The target was a MarR family transcriptional regulator from Mammaliicoccus, and the sequence used may represent just one domain of it. The site lay mostly on helices, where a group of lysines and a pair of glutamates bordered hydrophobic side chains. The binder was a nanobody of 122 residues, numbered here sequentially along the chain instead of by an antibody scheme. All structures and binding effects were predicted by computation, and none was measured.

Target sequence: MESVSVPIRNIVELVVTTKKSKDYVANIKSQFALSFEEIYILVYIYRGEKDCYNVKDIIKQSKFKPYYISKAVQNLKEKGLISKKRNDQDERTVAIQVSKIQHKKIKKLLMEIEAEIL

Starting nanobody: QVQLQESGGGLVQPGGSLTLSCAASGYRDSIFKMGWFRQAPGKENEGVAAILSFIGYTTYADSVKGRFTISRDNAKDTVYLRMNSLKPEDTAIYYCASDVVNEDDYEDTIYWGQGTQVTVSS

Predicted complex (target, then binder):
């Protein structure tokens, strides 16, 4: 889907923007118990509006290490925000299933985070 | 189609403690948030505390911060309100409420329990 671009044009902007972002991420972790990788996956699902996602596609697009994405997927599954299933065509590939109820929960959760943190 | 059953209310002296519980049944996977409201005699209904059913994010009314704690069990089917340092001003009917998402495009539904009386009297 479309990428979001945030211009950082000099070292001062890099430091200020990075510090603000780190503060937001820390606040989300502290208040919502969600890592940045978990938020990334939730936003990926929210923007994608699909019922099913392959974990390897998320790893490829995010460029995060596979371990961190896999851990975040497991944590989100344990929270009930997503479901996991084996890919019927490739037993080594993990698919994410997202029900209509789970999509609505994800949307509402992201809105609460925006309201509280931003 | 969510049913809420409260328990734990009663009479307590100022400074005492009570724990309310609220058990949810029915289509629990659709529950987004659970919480407690209260209505004291002659006052408007007031939000007390809330918790997202699937994570530990909690909110509190300013009047109860530091004294009340909302929590959930591991199965996330029961929500608790631990009330410490109770004051006469906390006397009210306490209602469990559940914010429920719908599969259709309709607005979310709020389900309410019957209420449980908490009386703080010296």
């Amino acid at each position: 889907m479309e990428s979001v671009s945030v211009p950082i044009r000099n070292i001062v902007e890099l430091v200020v923007t990075t510090k603000k972002s780190k503060d937001y991420v820390a606040n989300i972790k502290s208040q919502f118990a969600l890592s940045f990788e978990e938020i990334y996956i939730l936003v990926y699902i929210y923007r994608g509006e699909k019922d099913c996602y392959n974990v390897k596609d998320i790893i490829k697009q995010s460029k995060f290490k596979p371990y961190y994405i896999s851990k975040a997927v497991q944590n989100l599954k344990e929270k009930g925000l997503i479901s996991k299933k084996r890919n019927d065509q490739d037993e080594r590939t993990v698919a994410i299933q997202v029900s209509k109820i789970q999509h609505k929960k994800i949307k509402k959760l992201l809105m609460e985070i925006e309201a509280e943190i931003l | 189609q969510v049913q809420l059953q409260e328990s734990g209310g009663g009479l307590v002296q100022p400074g005492g403690s009570l724990t309310l519980s609220c058990a949810a049944s029915g289509y629990r996977d659709s529950i987004f948030k659970m919480g407690w409201f209260r209505q004291a005699p002659g006052k408007e209904n007031e939000g007390v505390a809330a918790i997202l059913s699937f994570i530990g994010y909690t909110t509190y009314a300013d009047s109860v911060k530091g004294r009340f704690t909302i929590s959930r069990d591991n199965a996330k089917d029961t929500v608790y309100l631990r009330m410490n340092s109770l004051k006469p001003e906390d006397t009210a009917i306490y209602y469990c409420a559940s914010d429920v998402v719908n599969e259709d495009d309709y607005e979310d539904t709020i389900y309410w329990g019957q209420g449980t009386q908490v009386t703080v009297s010296s």

In the starting model, CDR1 placed binder F32 against target K105, K108, L109 and E112, while binder K33 formed a salt bridge with that glutamate. CDR2 covered target F32, L81 and their neighbors, and an acidic CDR3 faced target I101, K104 and K108. Each mutant was built on and compared with the baseline, meaning the best design up to that point.

The first mutant, Y106->S/D108->E, ranked about the same as the starting design and was not kept. Binder position 106 only grazed target K104, whether as tyrosine or serine. At binder position 108, glutamate preserved both the packing and the salt bridge that aspartate had made with target K108, as might be expected of the same charge on a slightly longer side chain.

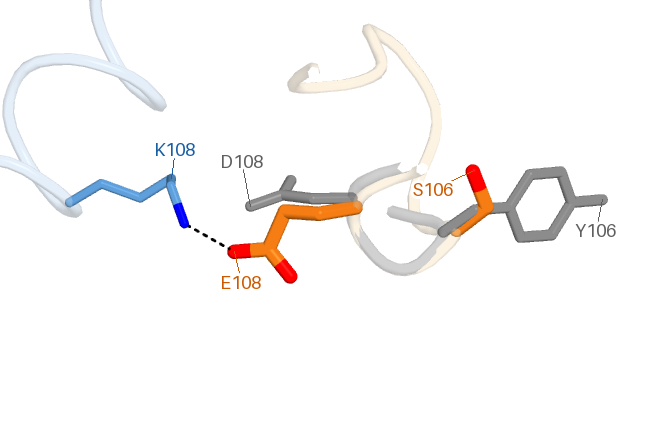
Binder mutations Y106->S/D108->E are shown with old side chains in gray, new ones in orange and target K108 in blue. These views use one predicted model apiece and draw its polar contacts as dashes; some don't hold up in repeat predictions, and the text doesn't count them.

N102->R/D108->E also left predicted affinity essentially unchanged. Binder residue 102 hydrogen-bonded to target K104 through the backbone, which probably explains why arginine could stand in for asparagine. Binder E108 held the salt bridge to target K108, though this time without the packing.

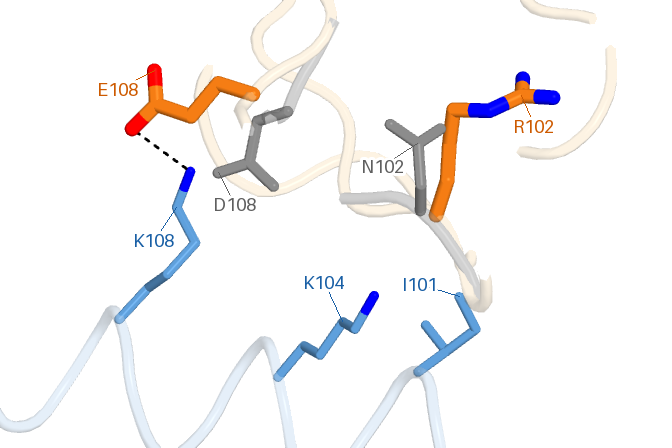
Binder mutations N102->R/D108->E appear with target I101, K104 and K108.

F32->N/Y57->R ranked far worse. In the baseline, binder F32 lay against target K105, K108, L109 and E112, while binder Y57 rested on target Q31, F32 and E116 and hydrogen-bonded to the last. The mutant could not be placed reliably, so its contacts were unknown. Losing aromatic surface was a plausible cause, but the two mutations could not be separated.

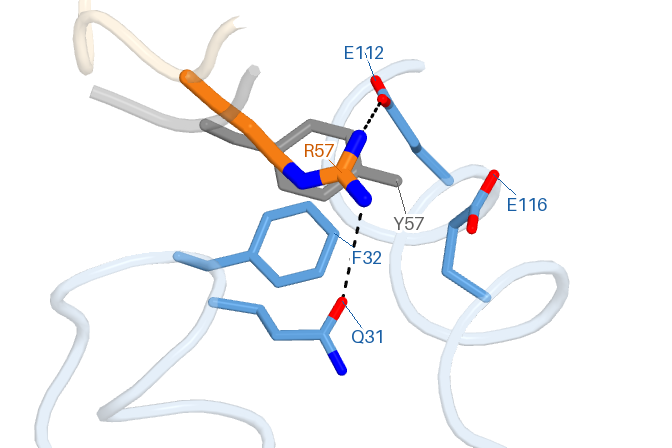
Binder Y57->R is shown beside target Q31, F32, E112 and E116.

With F32->N/I55->V, predicted affinity was again much lower, and no dependable binding arrangement emerged. Binder I55 had touched target F32 and K79, and valine was a modest trim of it. Replacing the ring of binder F32 with a small polar amide was more drastic, and its presence in both this mutant and the previous one made it the likelier cause.

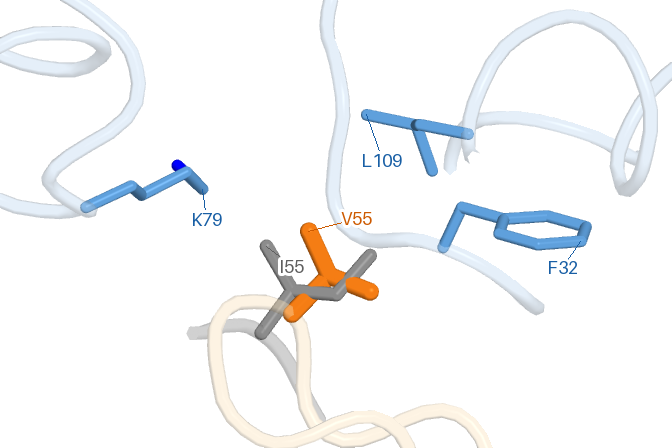
Binder I55->V is shown among target F32, K79 and L109.

D29->E/D105->S/Y106->D ranked better and became the baseline. In CDR1, binder E29 retained the backbone hydrogen bond to target K105. In CDR3, binder D105 and Y106 had hardly reached target K104, but now S105 made a backbone hydrogen bond to it and D106 a salt bridge, while binder D104 gave up its own backbone bond to that lysine. Moving a negative charge along the loop may have suited the lysine better, although no mutation was tested alone.

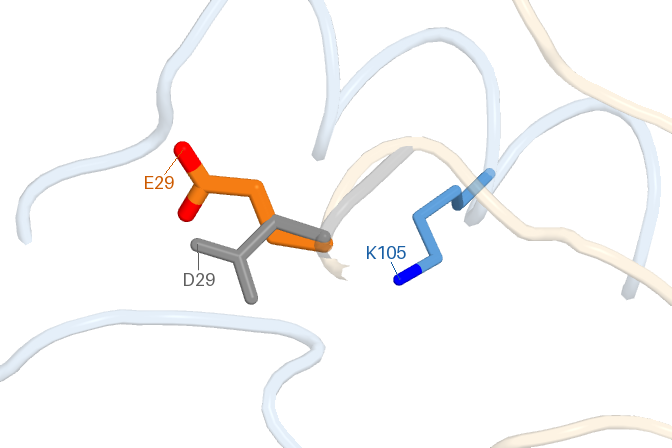
Binder D29->E is shown next to target K105.

S30->F/K33->Y was far inferior to this new baseline by the score. Binder F30 lay on target I101 as serine had. Binder Y33 touched and hydrogen-bonded to target E112, but a neutral phenol could not reproduce the lysine's salt bridge. Binder F32, F54 and V101 also lost packing on target E112, L109 and K104, respectively. A new salt bridge from binder D104 to target K100 apparently did not compensate.

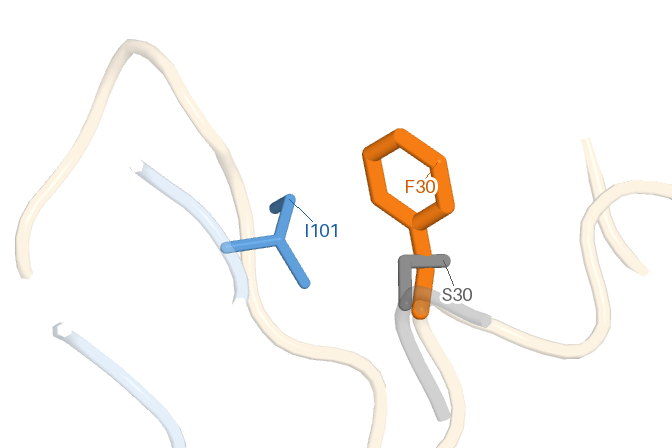
Binder S30->F appears beside target I101.

F32->M/Y57->W lowered predicted affinity sharply. Binder M32 still met target K105, K108 and L109 but no longer E112. Binder W57 spread across target Q31, F32, E112 and E116, yet lacked the tyrosine's hydrogen bond to E116. The salt bridge between binder D99 and target K108 vanished too. Broader coverage by a larger ring seemed a poor trade for these losses.

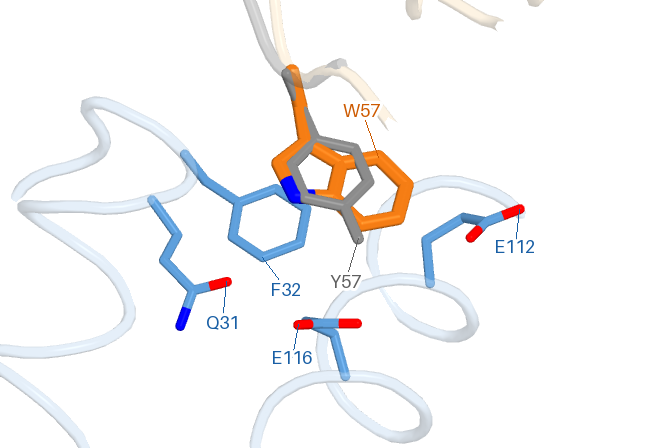
Binder Y57->W is drawn with target Q31, F32, E112 and E116.

The CDR3 mutant V101->W/N102->W ranked much worse. Binder V101 had nestled among target I101, K104 and K108, with binder N102 making its backbone hydrogen bond to K104. Adjacent tryptophans may have been too bulky for this stretch of loop, but the modelled complex was too uncertain to show it.

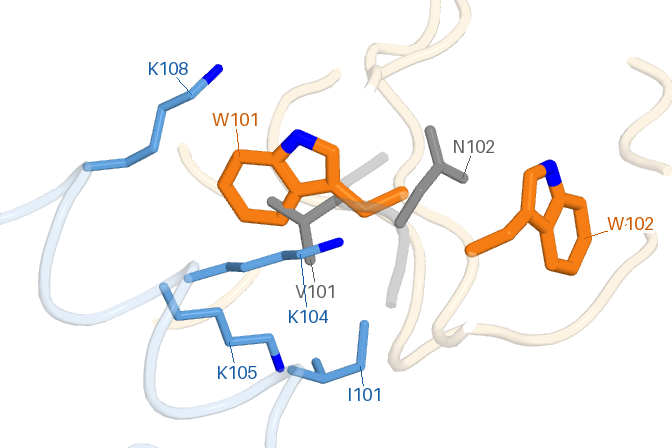
Binder mutations V101->W/N102->W are shown with target I101, K104, K105 and K108.

F32->L/F54->L was greatly inferior by the score and gave no trustworthy placement. In the baseline, binder F32 and F54 both pressed on target K105 and L109, and F54 also reached target L81. Leucine is hydrophobic too, so the result suggested that the size or flat shape of at least one ring mattered.

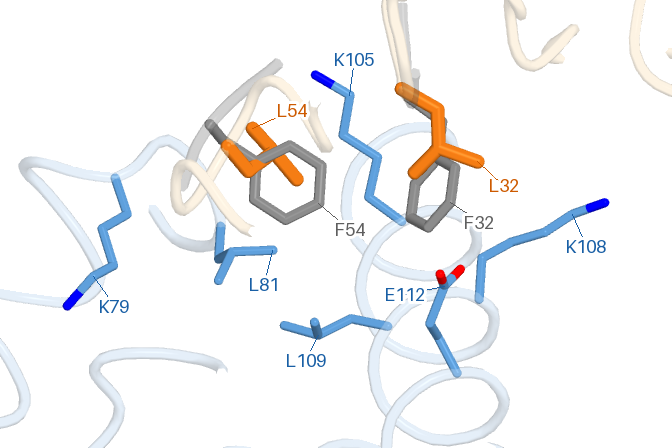
Binder mutations F32->L/F54->L are drawn with target K79, L81, K105, K108, L109 and E112.

Predicted affinity was far lower for S30->P/S53->I/D108->E. Binder P30 reached target K105 as well as I101, but binder I53 lost the serine's faint touch on K105, and binder E108 let go of target K108. Binder E29 lost its backbone bond to target K105, and binder F32 drew away from target K105 and E112. New contacts from binder L52 to target E112 and binder Y57 to target Q31 did not offset this. Since D108->E had been tolerated earlier, loop distortion by the proline or isoleucine was a reasonable suspicion.

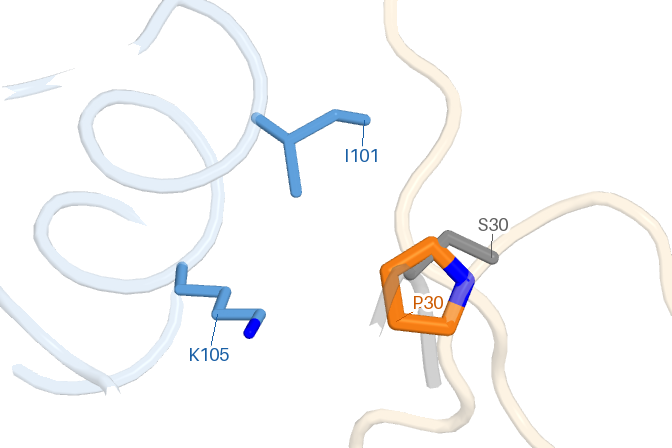
Binder S30->P is shown near target I101 and K105.

F32->R/D104->E/D108->N ranked far worse, with no reliable bound structure. Binder D104 had only brushed target K104, so it had little contact to lose. Arginine at binder position 32 brought positive charge to a spot flanked by target K105 and K108, and asparagine at binder position 108 removed a charge that had paired with the latter. Both seemed ill suited to a lysine-rich surface.

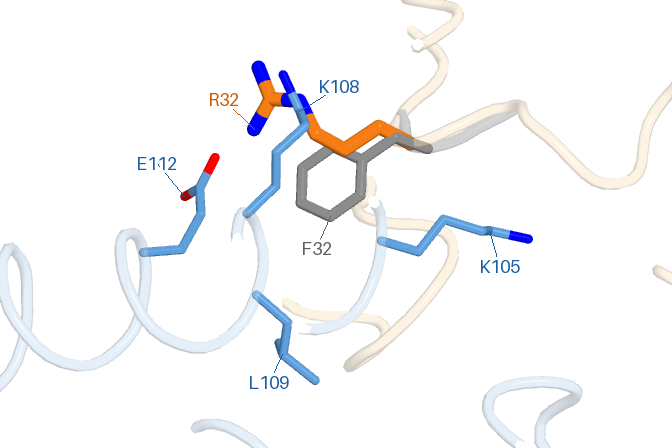
Binder F32->R, laid onto the earlier design's pose, is shown with target K105, K108, L109 and E112.

By the score, F32->W/K33->M was also far inferior. Binder W32 stayed on target K105, K108 and L109 but missed E112, and binder M33 found nothing to replace the salt bridge to that glutamate. Binder S30, F54 and D99 lost their links to target I101, L109 and K108, respectively, while binder K76 gained a hydrogen bond to the backbone of target E78. Such scattered changes suggested that the nanobody had shifted.

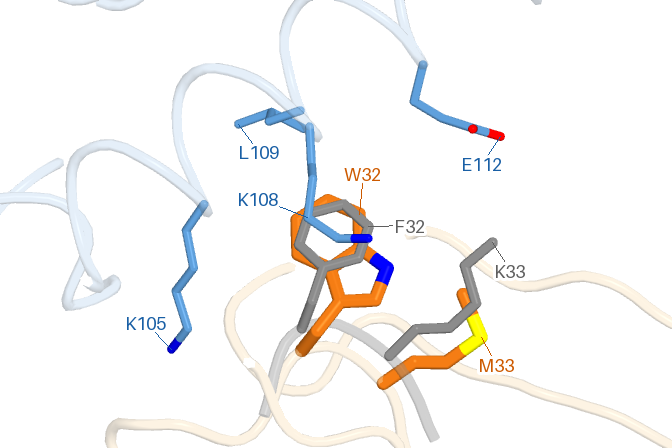
Binder mutations F32->W/K33->M appear with target K105, K108, L109 and E112.

I31->G/E103->Y had much lower predicted affinity, and its position on the target was unresolved. Binder I31 had made a backbone hydrogen bond to target K105, and binder E103 had leaned on target I101. Glycine can still make a backbone bond, but its flexibility may have unsettled CDR1, and tyrosine removed an acid near the target's lysines. Neither explanation could be checked against new contacts.

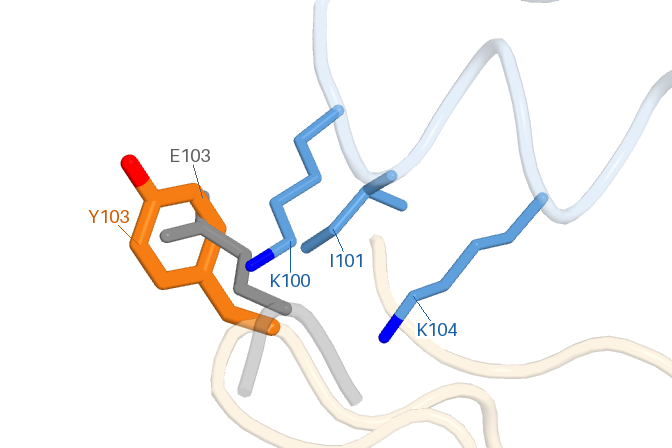
Binder E103->Y is shown with target K100, I101 and K104.

S30->N/F54->I/Y57->R ranked worse. Binder N30 remained against target I101. Binder I54 kept target L81 and K105 but exchanged L109 for K79. Binder R57 stayed on target F32, hydrogen-bonded to target Q31 and replaced the hydrogen bond to target E116 with a salt bridge. As the arginine looked well accommodated, losing the ring at binder position 54 was a plausible, unproven cause.

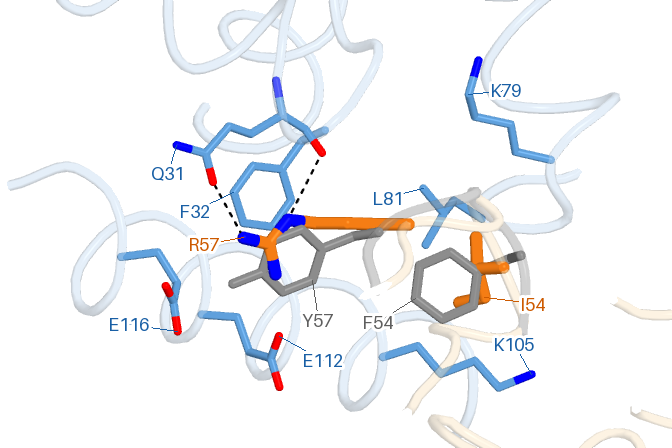
Binder mutations F54->I/Y57->R are drawn with target Q31, F32, K79, L81, K105, E112 and E116.

S53->T/V100->S was superior by the score, and both mutations joined the baseline. Binder S53 had just skimmed target K105, whereas T53 made no lasting contact, and neither did valine or serine at binder position 100. Binder S30 even lost its packing on target I101. The contacts did not explain this gain.

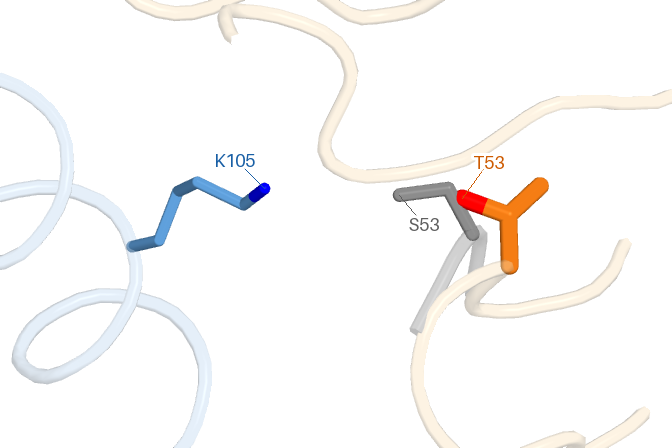
Binder S53->T appears with target K105.

The CDR2 mutant L52->I/I55->V had higher predicted affinity and became the baseline in turn. Binder L52 had been only loosely near target F32, L109 and E112, whereas I52 settled against E112. Binder V55 kept the isoleucine's contacts with target F32 and K79 and added target L34 and L109. A smaller side chain reaching more neighbors suggested that the pair let the loop fit the hydrophobic patch more closely.

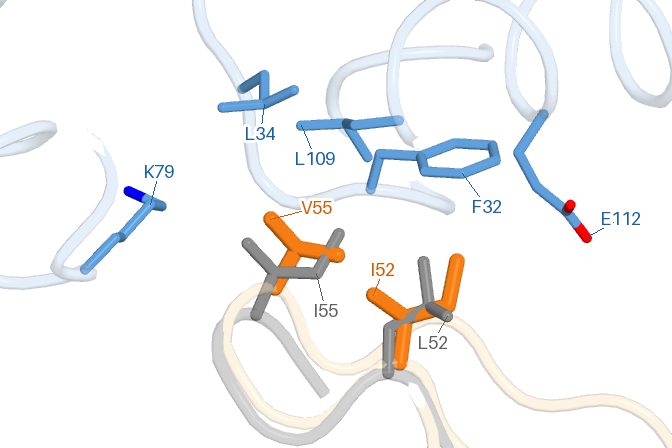
Binder mutations L52->I/I55->V are shown among target F32, L34, K79, L109 and E112.

K33->N/G56->R ranked worse than that baseline. Binder N33, short and uncharged, lost the salt bridge to target E112. Binder R56 only skirted target residues K29 through A33, where glycine had made no regular contact. Binder F54 gained packing on target K79, and binder D108 lost its packing on target K108. The missing charge pair offered the simplest explanation, consistent with the earlier tyrosine and methionine replacements.

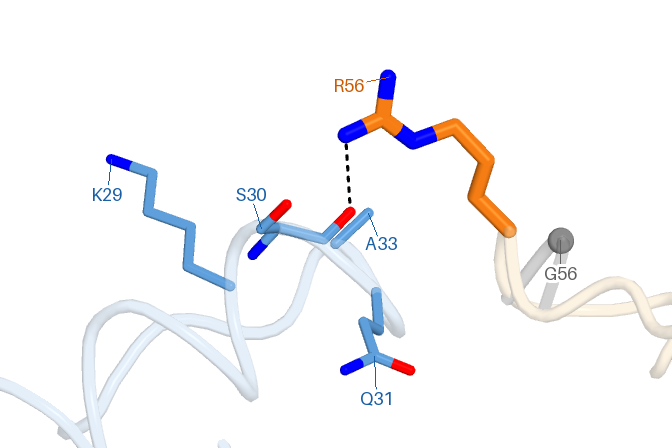
Binder G56->R is drawn beside target K29, S30, Q31 and A33.

Predicted affinity fell steeply with F32->S/I52->L/D99->T. Where binder F32 had covered target K105, K108 and L109, serine scarcely reached K108. Binder L52 still lay against target E112, but binder T99 lost the salt bridge to target K108. Binder D106 also lost its bridge to target K104, and binder D108 its packing on target K108. Removing a ring and an acid together probably loosened the hold on this lysine-bearing helix.

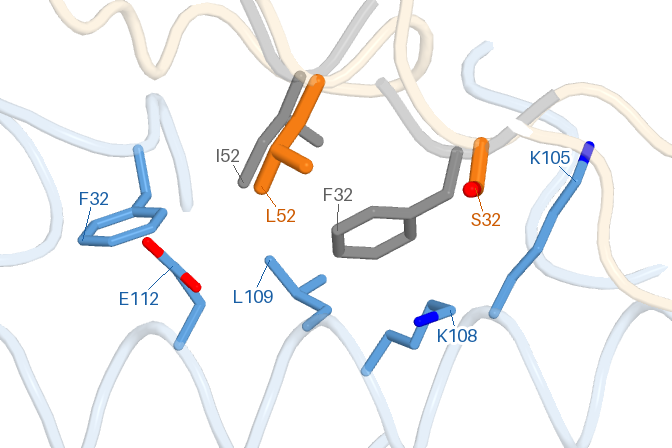
Binder mutations F32->S/I52->L are shown with target F32, K105, K108, L109 and E112.

Y57->R/D99->E ranked about level with the baseline and was not adopted. Binder R57 rested on target Q31 and F32 as tyrosine had, hydrogen-bonded to Q31 and formed a salt bridge with target E116. Binder E99 kept the bridge to target K108 and added packing there. Elsewhere, binder F32 regained target E112, while binder N102 lost its backbone bond to target K104. The even result hinted that the earlier mutants containing Y57->R had suffered mainly from their other mutations.

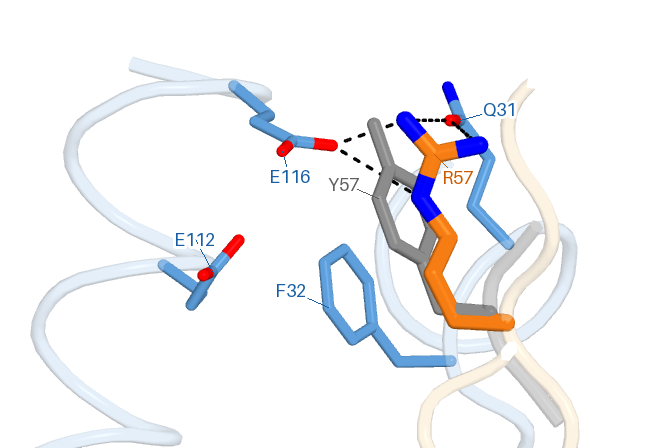
Binder Y57->R appears alongside target Q31, F32, E112 and E116.

The best design overall was therefore the baseline carrying D29->E/L52->I/S53->T/I55->V/V100->S/D105->S/Y106->D. It ranked far better than the starting nanobody, and its interface was predicted with confidence.

Final nanobody: QVQLQESGGGLVQPGGSLTLSCAASGYRESIFKMGWFRQAPGKENEGVAAIITFVGYTTYADSVKGRFTISRDNAKDTVYLRMNSLKPEDTAIYYCASDSVNEDSDEDTIYWGQGTQVTVSS

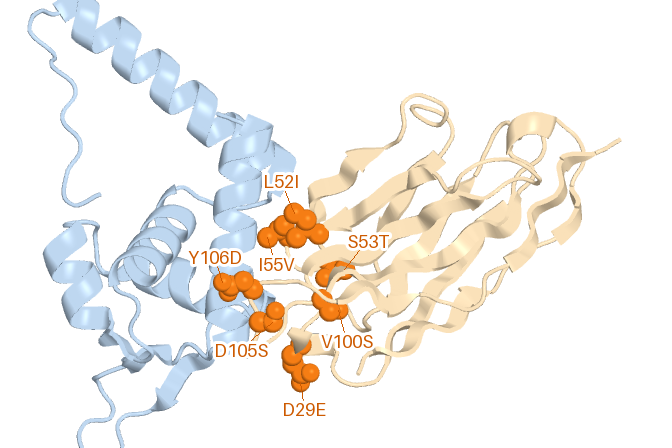
The whole final complex is shown with the target in pale blue, the binder in pale orange and the side chains that differ from the start as orange spheres.

Taken together, the predictions favored a hydrophobic center with matched charges around it. At the center, they favored phenylalanine at binder positions 32 and 54, lying on target L109 and neighboring lysines, whose long carbon chains can support a ring. Every mutant that replaced binder F32 ranked far worse, although each carried other mutations too. Nearby, the preferred pair was binder I52 and V55, compact branched residues that met target E112 and the patch around target F32, L34 and L109.

Around that center, the predictions favored acids at binder positions 99 and 108 for target K108, an acid at binder position 106 for target K104, and lysine at binder position 33 for target E112. Binder position 57 accepted tyrosine or, alongside D99->E, arginine, each combining packing on target F32 with a polar link to target E116. Backbone hydrogen bonds ran from binder positions 29 and 31 to target K105 and from binder positions 102 and 105 to target K104, so loop shape probably mattered as well. The changes to avoid, all judged from combined mutations, were replacing either central phenylalanine, neutralizing the paired charges, putting proline or glycine at binder positions 30 and 31, respectively, and crowding binder positions 101 and 102 with large rings.